Student: The target is a DUF4468 domain-containing protein from Pseudoalteromonas.

Target sequence: MQKWIIMCLALFSATVIANEPNTLFTINWVELNKQNKPKTRTLSEKGGRFQIVNMADSSIRTIHMNKKIKQVYLKAGNYCYSSVFISQSQRAPIANPICFTISKEQVNIIGTFVIGSRVTTKGAYALIVDIKQNYNEIAQAANQPNAKPVPLFKPEN

Starting minibinder: MSLSSKELDDIVEGFFFAIDSSDIKKFLDDGDEDFLKSLPPEVREIFLKYKGNKDFEKFLRDFIKFLDS

Modelled complex:
């Protein structure tokens, strides 16, 4: 008679010593109307969500921008913006992504991730993205005067 | 040939990809098409079809300009 051995692996990750946030993500979403004029959009309307990928291990992290500036902890290393959520269920990959380097032992400012969209009558979007290098504005708004800009780069072809 | 606002909407309909403004600027300023390799064929064909079209290029430049607004 075989006995079924149930192995319960108790993951003790609940004893996480919270790493102090070291990275400032900032977002601005601009929608163009049919006259190519900008229209401010609320983050909740667009979800304010994007993904980054860690270049060392290909792990993906979703960043939820429930406000214009969000502080998170990231391990030192290289990351790329990999996608933008245009709704709760739709995600637009970023072709030839924008990448950045996180340094340890500092507060890292990436710059403002700007998303420009044009909504068609069928709900499809044209998306253009950029990183605005408004580091001093971000540092002041976050009360992080010692924060340091990150290097931005494109991946090698 | 000129493109109306409706025609521009039809061109961008169905985009589910985000494109970095620096790649678009290289395309417009230098004719650099390297980033097109990273796009789905149907999106790449749009850029190739309308390359040099003044209204399409103005739409892209205006789009990039407004990212700073």

Tutor: All structures and binding effects here are model predictions, not experimental findings.

Student: F17, on the binder's strand, rests against target P93. What happens to binding if we go with F17H?

Tutor: Predicted binding gets much weaker, with no reliable placement for the binder. Histidine is smaller and more polar, so it may cover the proline's nonpolar ring poorly.

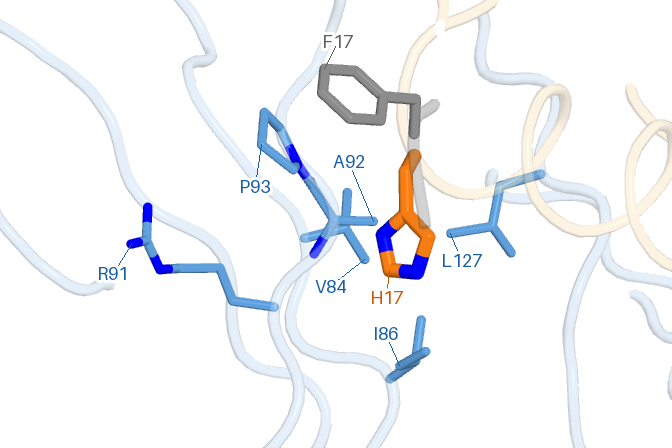
F17H overlaid on the earlier pose, with the old side chain gray, the new one orange and target residues, including A92, P93 and L127, blue. Throughout, dashed lines are the polar contacts of just the one model drawn; the text counts only contacts that most of the models share.

Student: Binder D9 forms a salt bridge with target R118, and binder S22 grazes target K154. On the binder's strand, A18 makes backbone hydrogen bonds to target P93 and A95 and touches I94 and L127. What's the verdict on D9Y, A18F and S22Y?

Tutor: Very unfavourable in the prediction, with no convincing complex. Phenylalanine may crowd the strand pairing, and tyrosine can't keep the salt bridge, but the effects aren't separable.

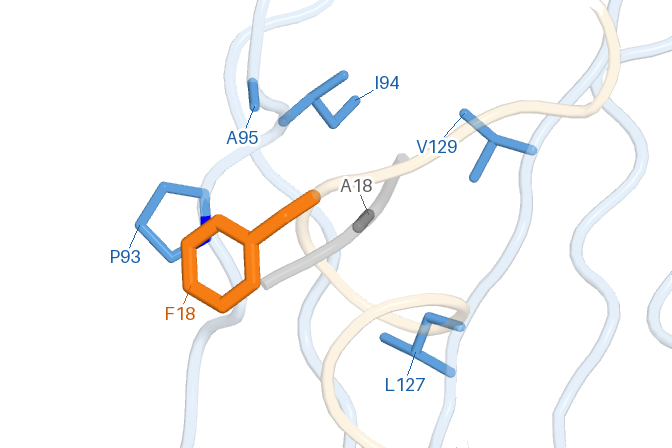
A18F overlaid on the earlier pose, near target I94 and L127.

Student: Binder I19 pairs its backbone with target L127 and V129. What happens to binding in the I19L variant?

Tutor: It is predicted to fall steeply, leaving the binding mode uncertain. Backbone contacts alone don't explain that. Isoleucine branches close to the backbone and favours strands, so it may hold this segment in shape better.

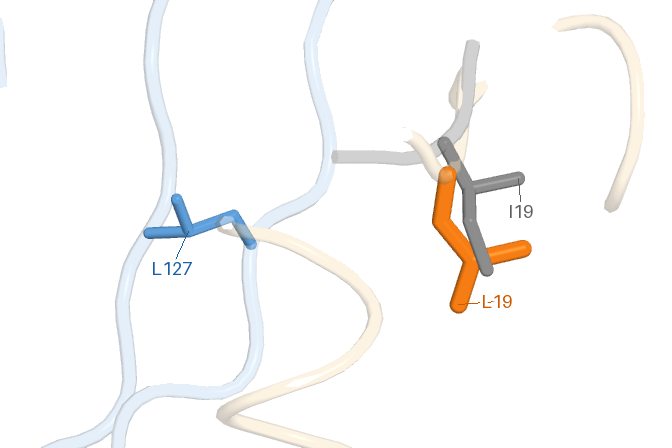
I19L overlaid on the earlier pose, beside target L127.

Student: Binder S5 hydrogen-bonds to target R118, binder F16 lies against target I86 and Q90, and binder F17 meets target P93. Is the variant with S5E, F16P and F17E a poorer binder than the working design?

Tutor: Yes, far poorer in the model, with no dependable pose. Removing two neighbouring aromatic rings may cost too much nonpolar contact, though this variant singles out no substitution.

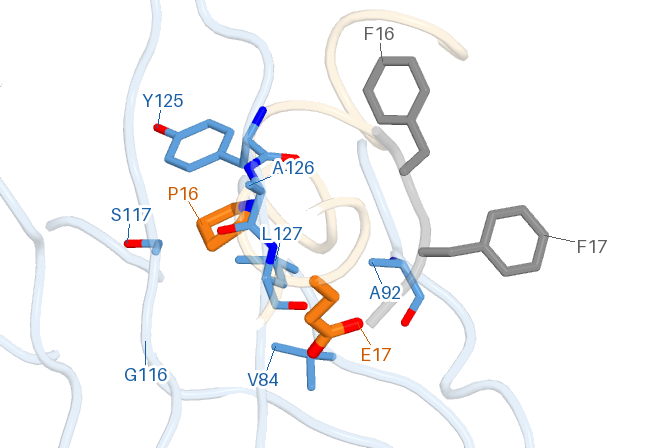
F16P and F17E overlaid on the earlier pose, near target A92, Y125 and L127.

Student: Besides S5's bond to target R118, the binder has loop residue F15 on target A126, and L67 in its last helix on target V114 and I128. What if we go with S5M, F15V and L67F?

Tutor: Computed binding gets much weaker, and no clear arrangement emerges. A lost hydrogen bond, less bulk at 15 or crowding at 67 could each contribute.

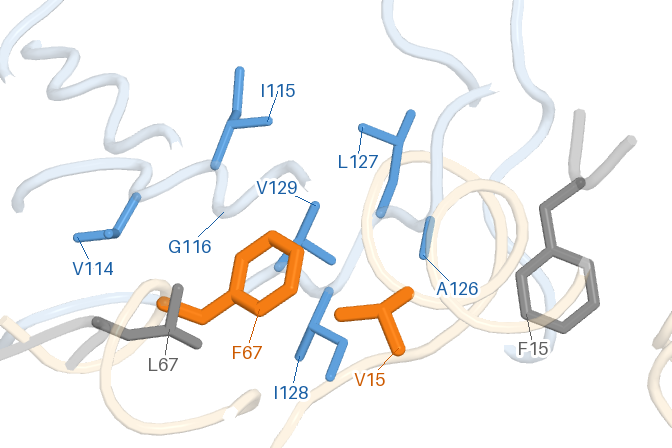
L67F and F15V overlaid on the earlier pose, near target V114, A126 and I128.

Student: S38, in the binder's third helix, sits against target A95. What's the verdict on S38W?

Tutor: Strongly unfavourable for predicted binding, and the binder has no settled position. Tryptophan is probably too large to fit beside this target loop.

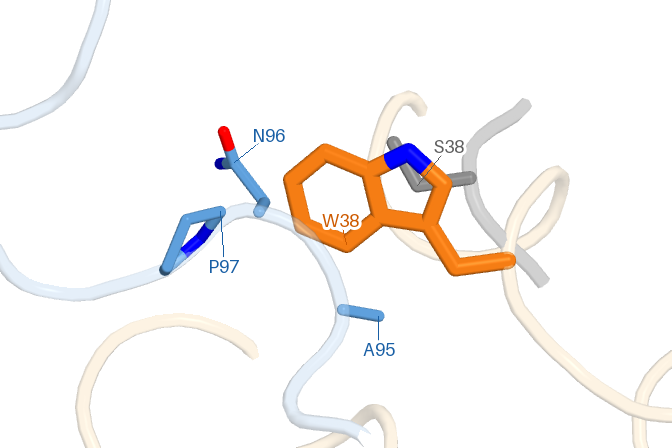
S38W overlaid on the earlier pose, beside target A95, N96 and P97.

Student: Back to binder F17, against target P93. What happens in the F17W variant?

Tutor: Modelled binding drops sharply, without a trustworthy pose. Since histidine also fares badly, aromaticity seems insufficient: the site may need phenylalanine's size and wholly nonpolar ring.

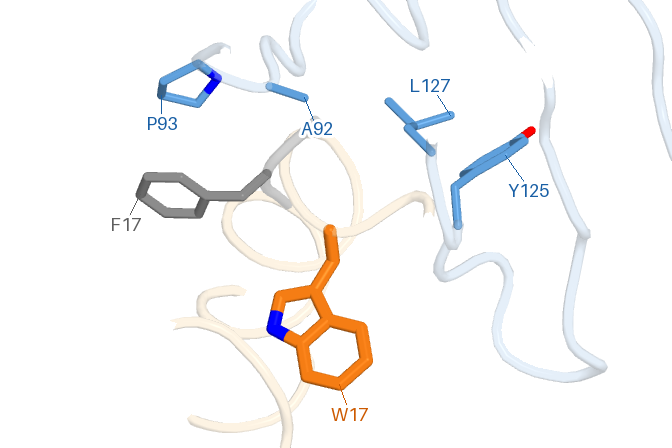
F17W overlaid on the earlier pose, near target P93, Y125 and L127.

Student: S21, in the binder's second helix, hydrogen-bonds to target D130 and pairs its backbone with target V129. Is S21K a poorer binder than the working design?

Tutor: No, it is predicted to be better. Lysine keeps the backbone bond and forms a salt bridge with target D130, which likely outweighs binder L67 losing contact with target V114. This becomes the working design.

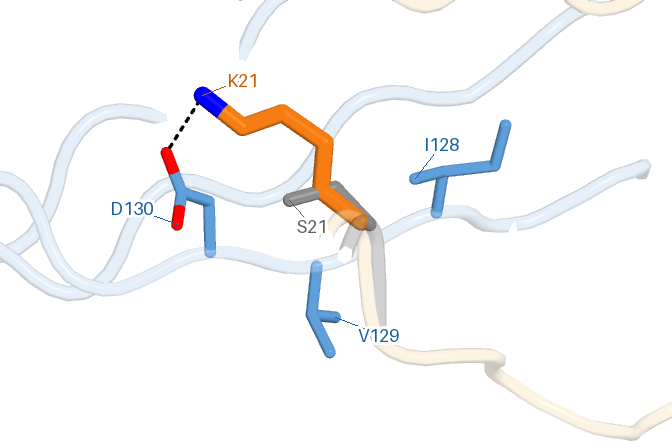
S21K with target I128, V129 and D130.

Student: V12, in the binder's first helix, touches target A126. What happens if we go with V12F?

Tutor: Predicted binding improves, so we carry it forward. The ring only brushes target Y125, while binder F16 gains contact with target A92 and binder D23 packs less against target N96. The larger residue may help seat the nearby loop, but the contacts give no clear explanation.

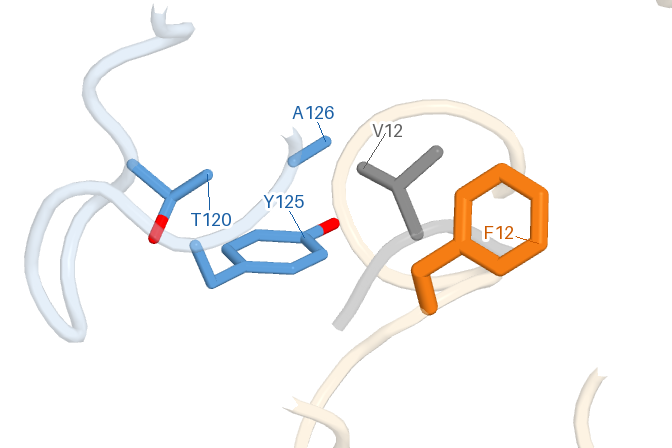
V12F with target T120, Y125 and A126.

Student: On the binder's strand, D20 touches target I98 and forms a salt bridge with target K154, but lies near the target's negative D130. What's the verdict on D20R?

Tutor: Neutral: computed binding is about the same, and we keep aspartate. Arginine contacts target N96, I98 and K154, but puts a positive charge beside that lysine, whose salt bridge to binder D23 disappears. One repulsion seems to replace another.

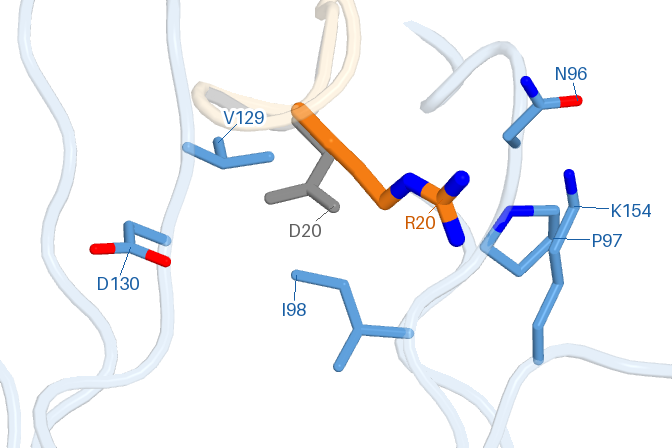
D20R with target N96, I98, D130 and K154.

Student: Binder F17 now only skims target A92, P93, Y125 and L127. What happens with F17E alone?

Tutor: Binding is expected to fall a long way, and no reliable complex forms in the model. A charge probably suits these largely nonpolar surroundings badly, however light the ring's contacts look.

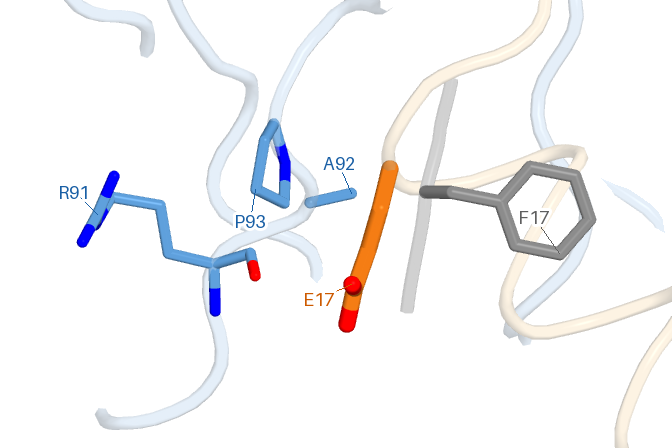
F17E overlaid on the earlier pose, near target R91, A92 and P93.

Student: D23, in the binder's second helix, has a hydrogen bond to target N96 and a salt bridge to target K154. Is D23E poorer than the working design?

Tutor: No, it is predicted to be equivalent, and isn't kept. Glutamate preserves both interactions and adds packing against target N96, suggesting that either length of acid serves.

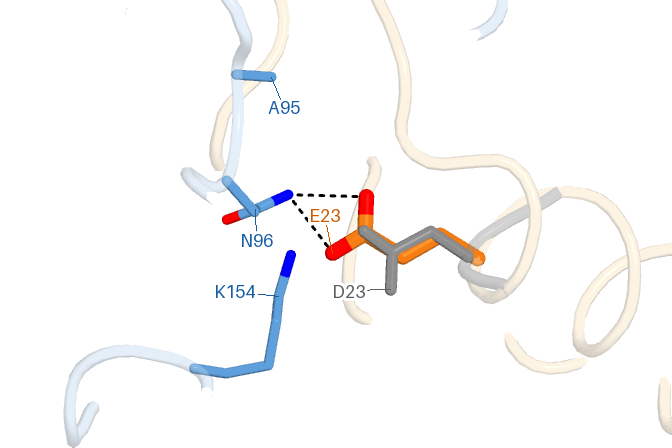
D23E with target A95, N96 and K154.

Student: Binder loop residue F16 lies against target I86, Q90, A92 and Y125. What happens if we go with F16P alone?

Tutor: Nothing really; modelled binding is roughly unchanged, and phenylalanine stays. Proline just grazes target A92 and P93, while binder D9 gains contact with target T120. Perhaps a stiffer loop offsets the lost packing, or that packing contributes little.

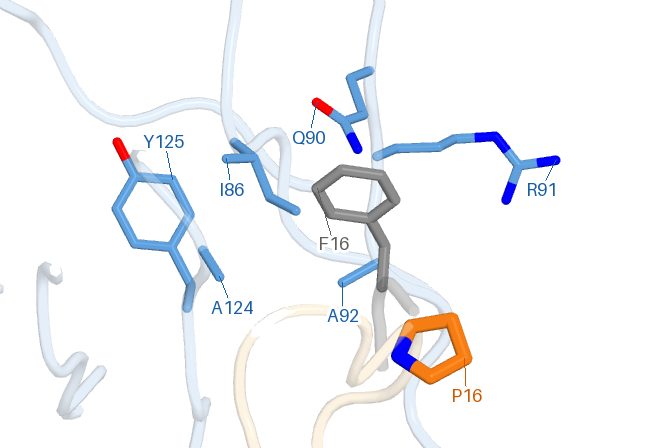
F16P with target I86, Q90, A92 and Y125.

Student: Binder K21 pairs with target D130, and binder F35 brushes target N96. F63, in the binder's last helix, covers target L32, G116, S117, R118, A126 and I128. What's the verdict on K21H, F35N and F63L?

Tutor: Very unfavourable, with much weaker predicted binding and no definite pose. Histidine probably forfeits the salt bridge, leucine covers less surface, and asparagine may disturb the binder's own packing. Their shares are unknown.

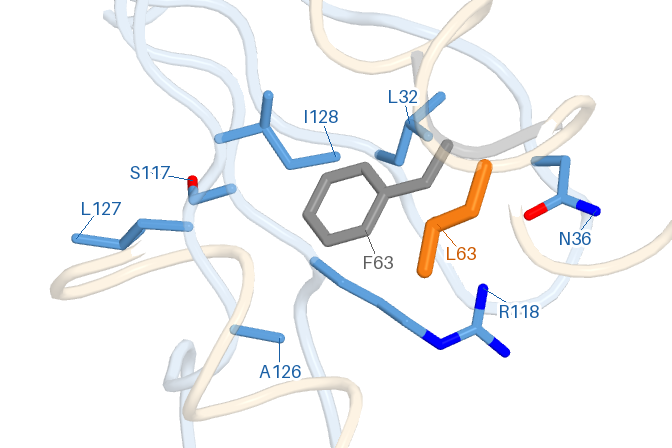
F63L overlaid on the earlier pose, near target L32, R118, A126 and I128.

Student: D10, in the binder's first helix, makes no lasting contact with the target. What happens in the D10I variant?

Tutor: Computed binding goes far down, and the binder's placement is uncertain. The contacts don't account for it; an exposed hydrophobic side chain may suit this helix poorly.

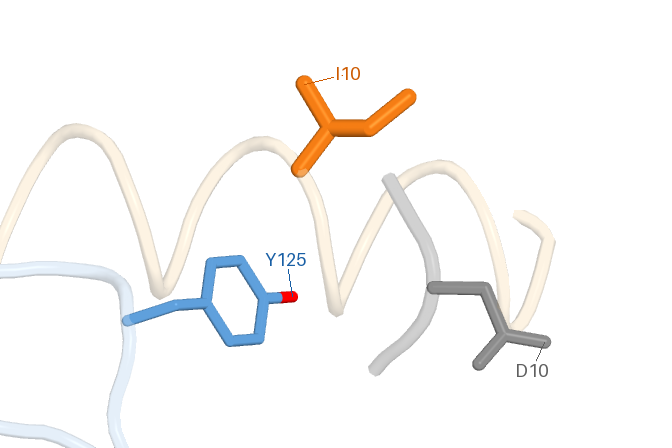
D10I overlaid on the earlier pose, with target Y125.

Student: Binder D9, E13 and D20 form salt bridges with target R118, K122 and K154, respectively. Is the variant with D9K, E13D and D20P poorer than the working design?

Tutor: No, it is a better binder in the prediction, and all three carry forward. Those salt bridges go, and binder K9 only skims the target. However, binder D13 hydrogen-bonds to target T120 and the backbone of K122, binder D10 engages target T121, and binder P20 nestles against target I94, I98 and V129. A closer loop fit, nonpolar packing and less repulsion from target D130 may all help.

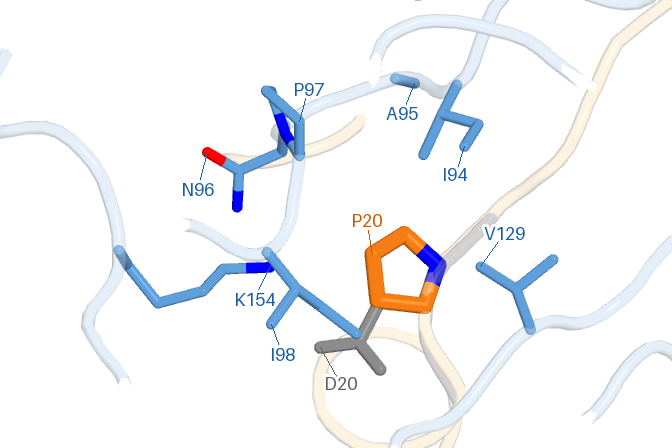
D20P with target I94, I98, V129 and K154.

Student: With binder P20 against target I94, I98 and V129, what happens if we go with P20R?

Tutor: Predicted binding gets weaker, so proline stays. Arginine hydrogen-bonds to the backbone of target N96 and P97 and still touches I98, but leaves I94 and V129. It also approaches the target's positive K154, which loses its salt bridge to binder D23. Lost packing and repulsion probably outweigh the new bonds.

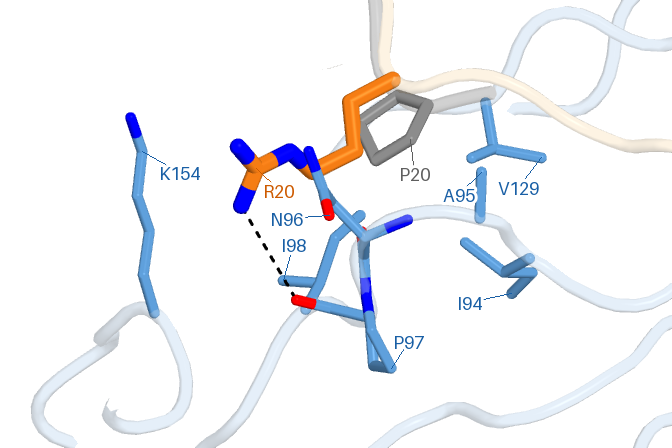
P20R with target N96, P97, I98 and K154.

Student: Binder F17 lightly contacts the area around target P93, binder P20 sits on that nonpolar patch, and binder S38 meets target A95. What's the verdict on F17E, P20K and S38N?

Tutor: Strongly unfavourable in the model, with no credible pose. F17E is very damaging alone in an earlier variant, so it could suffice here, though the others may add to the loss.

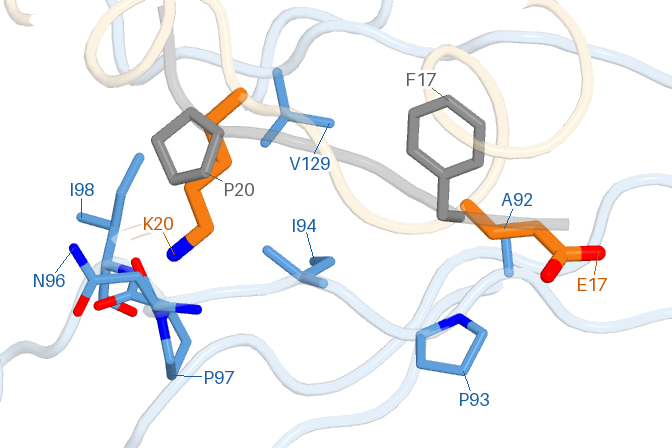
P20K and F17E overlaid on the earlier pose, near target P93, I94 and I98.

Student: Binder F12 now rests on target A126, binder D13 hydrogen-bonds to target T120 and K122, and binder K37 grazes target N157. What happens with F12Q, D13L and K37D?

Tutor: Binding is predicted to drop greatly. Glutamine only brushes target T120 and A124, the other two new residues make no sustained contact, and binder D10 lets go of target T121. Binder S38 gains a hydrogen bond to target N96, but losing hold of the target loop plausibly matters more. No single substitution can be blamed.

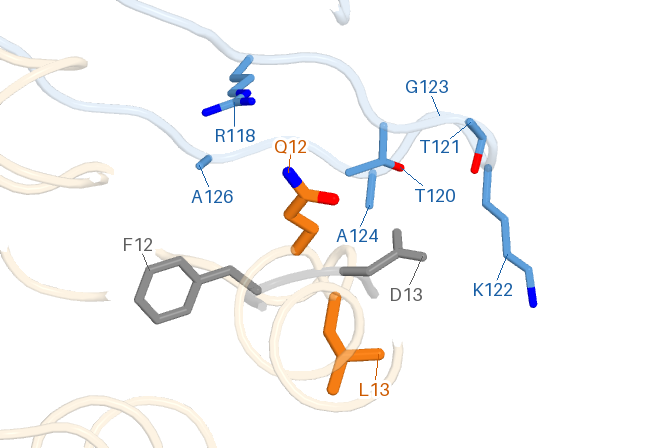
D13L and F12Q with target T120, T121, K122 and A126.

Student: Which design ranks highest overall?

Tutor: The one with D9K, V12F, E13D, D20P and S21K. It is predicted to bind far better than the start, with a confidently modelled interface.

Its sequence: MSLSSKELKDIFDGFFFAIPKSDIKKFLDDGDEDFLKSLPPEVREIFLKYKGNKDFEKFLRDFIKFLDS

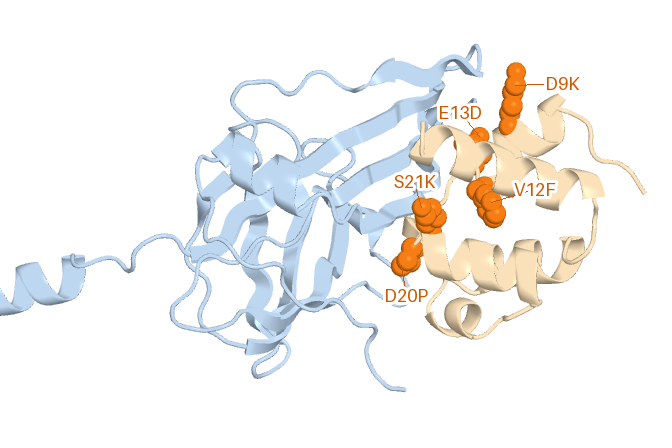
The final complex, with the target pale blue, the binder pale orange and side chains that differ from the start as orange spheres.

Student: So what does this target want from a binder?

Tutor: The predictions favour a short binder strand whose backbone pairs with target P93 and A95 on one side and L127 and V129 on the other. On the binder, that means phenylalanine at 17, probably a small residue at 18, isoleucine at 19, and proline rather than arginine at 20. Beyond it, lysine at 21 complements target D130, and either acid at 23 pairs with target K154.

They also favour phenylalanine at binder position 12, with aspartates at 10 and 13 hydrogen-bonding to target T120 through K122. Binder F59, F63, F66 and L67 lay nonpolar side chains across the target's strands, although no variant isolates their contributions.

The predictions argue against replacing binder F17 with a charged residue or a different ring, and against leucine at 19, isoleucine at 10 or anything as bulky as tryptophan at 38.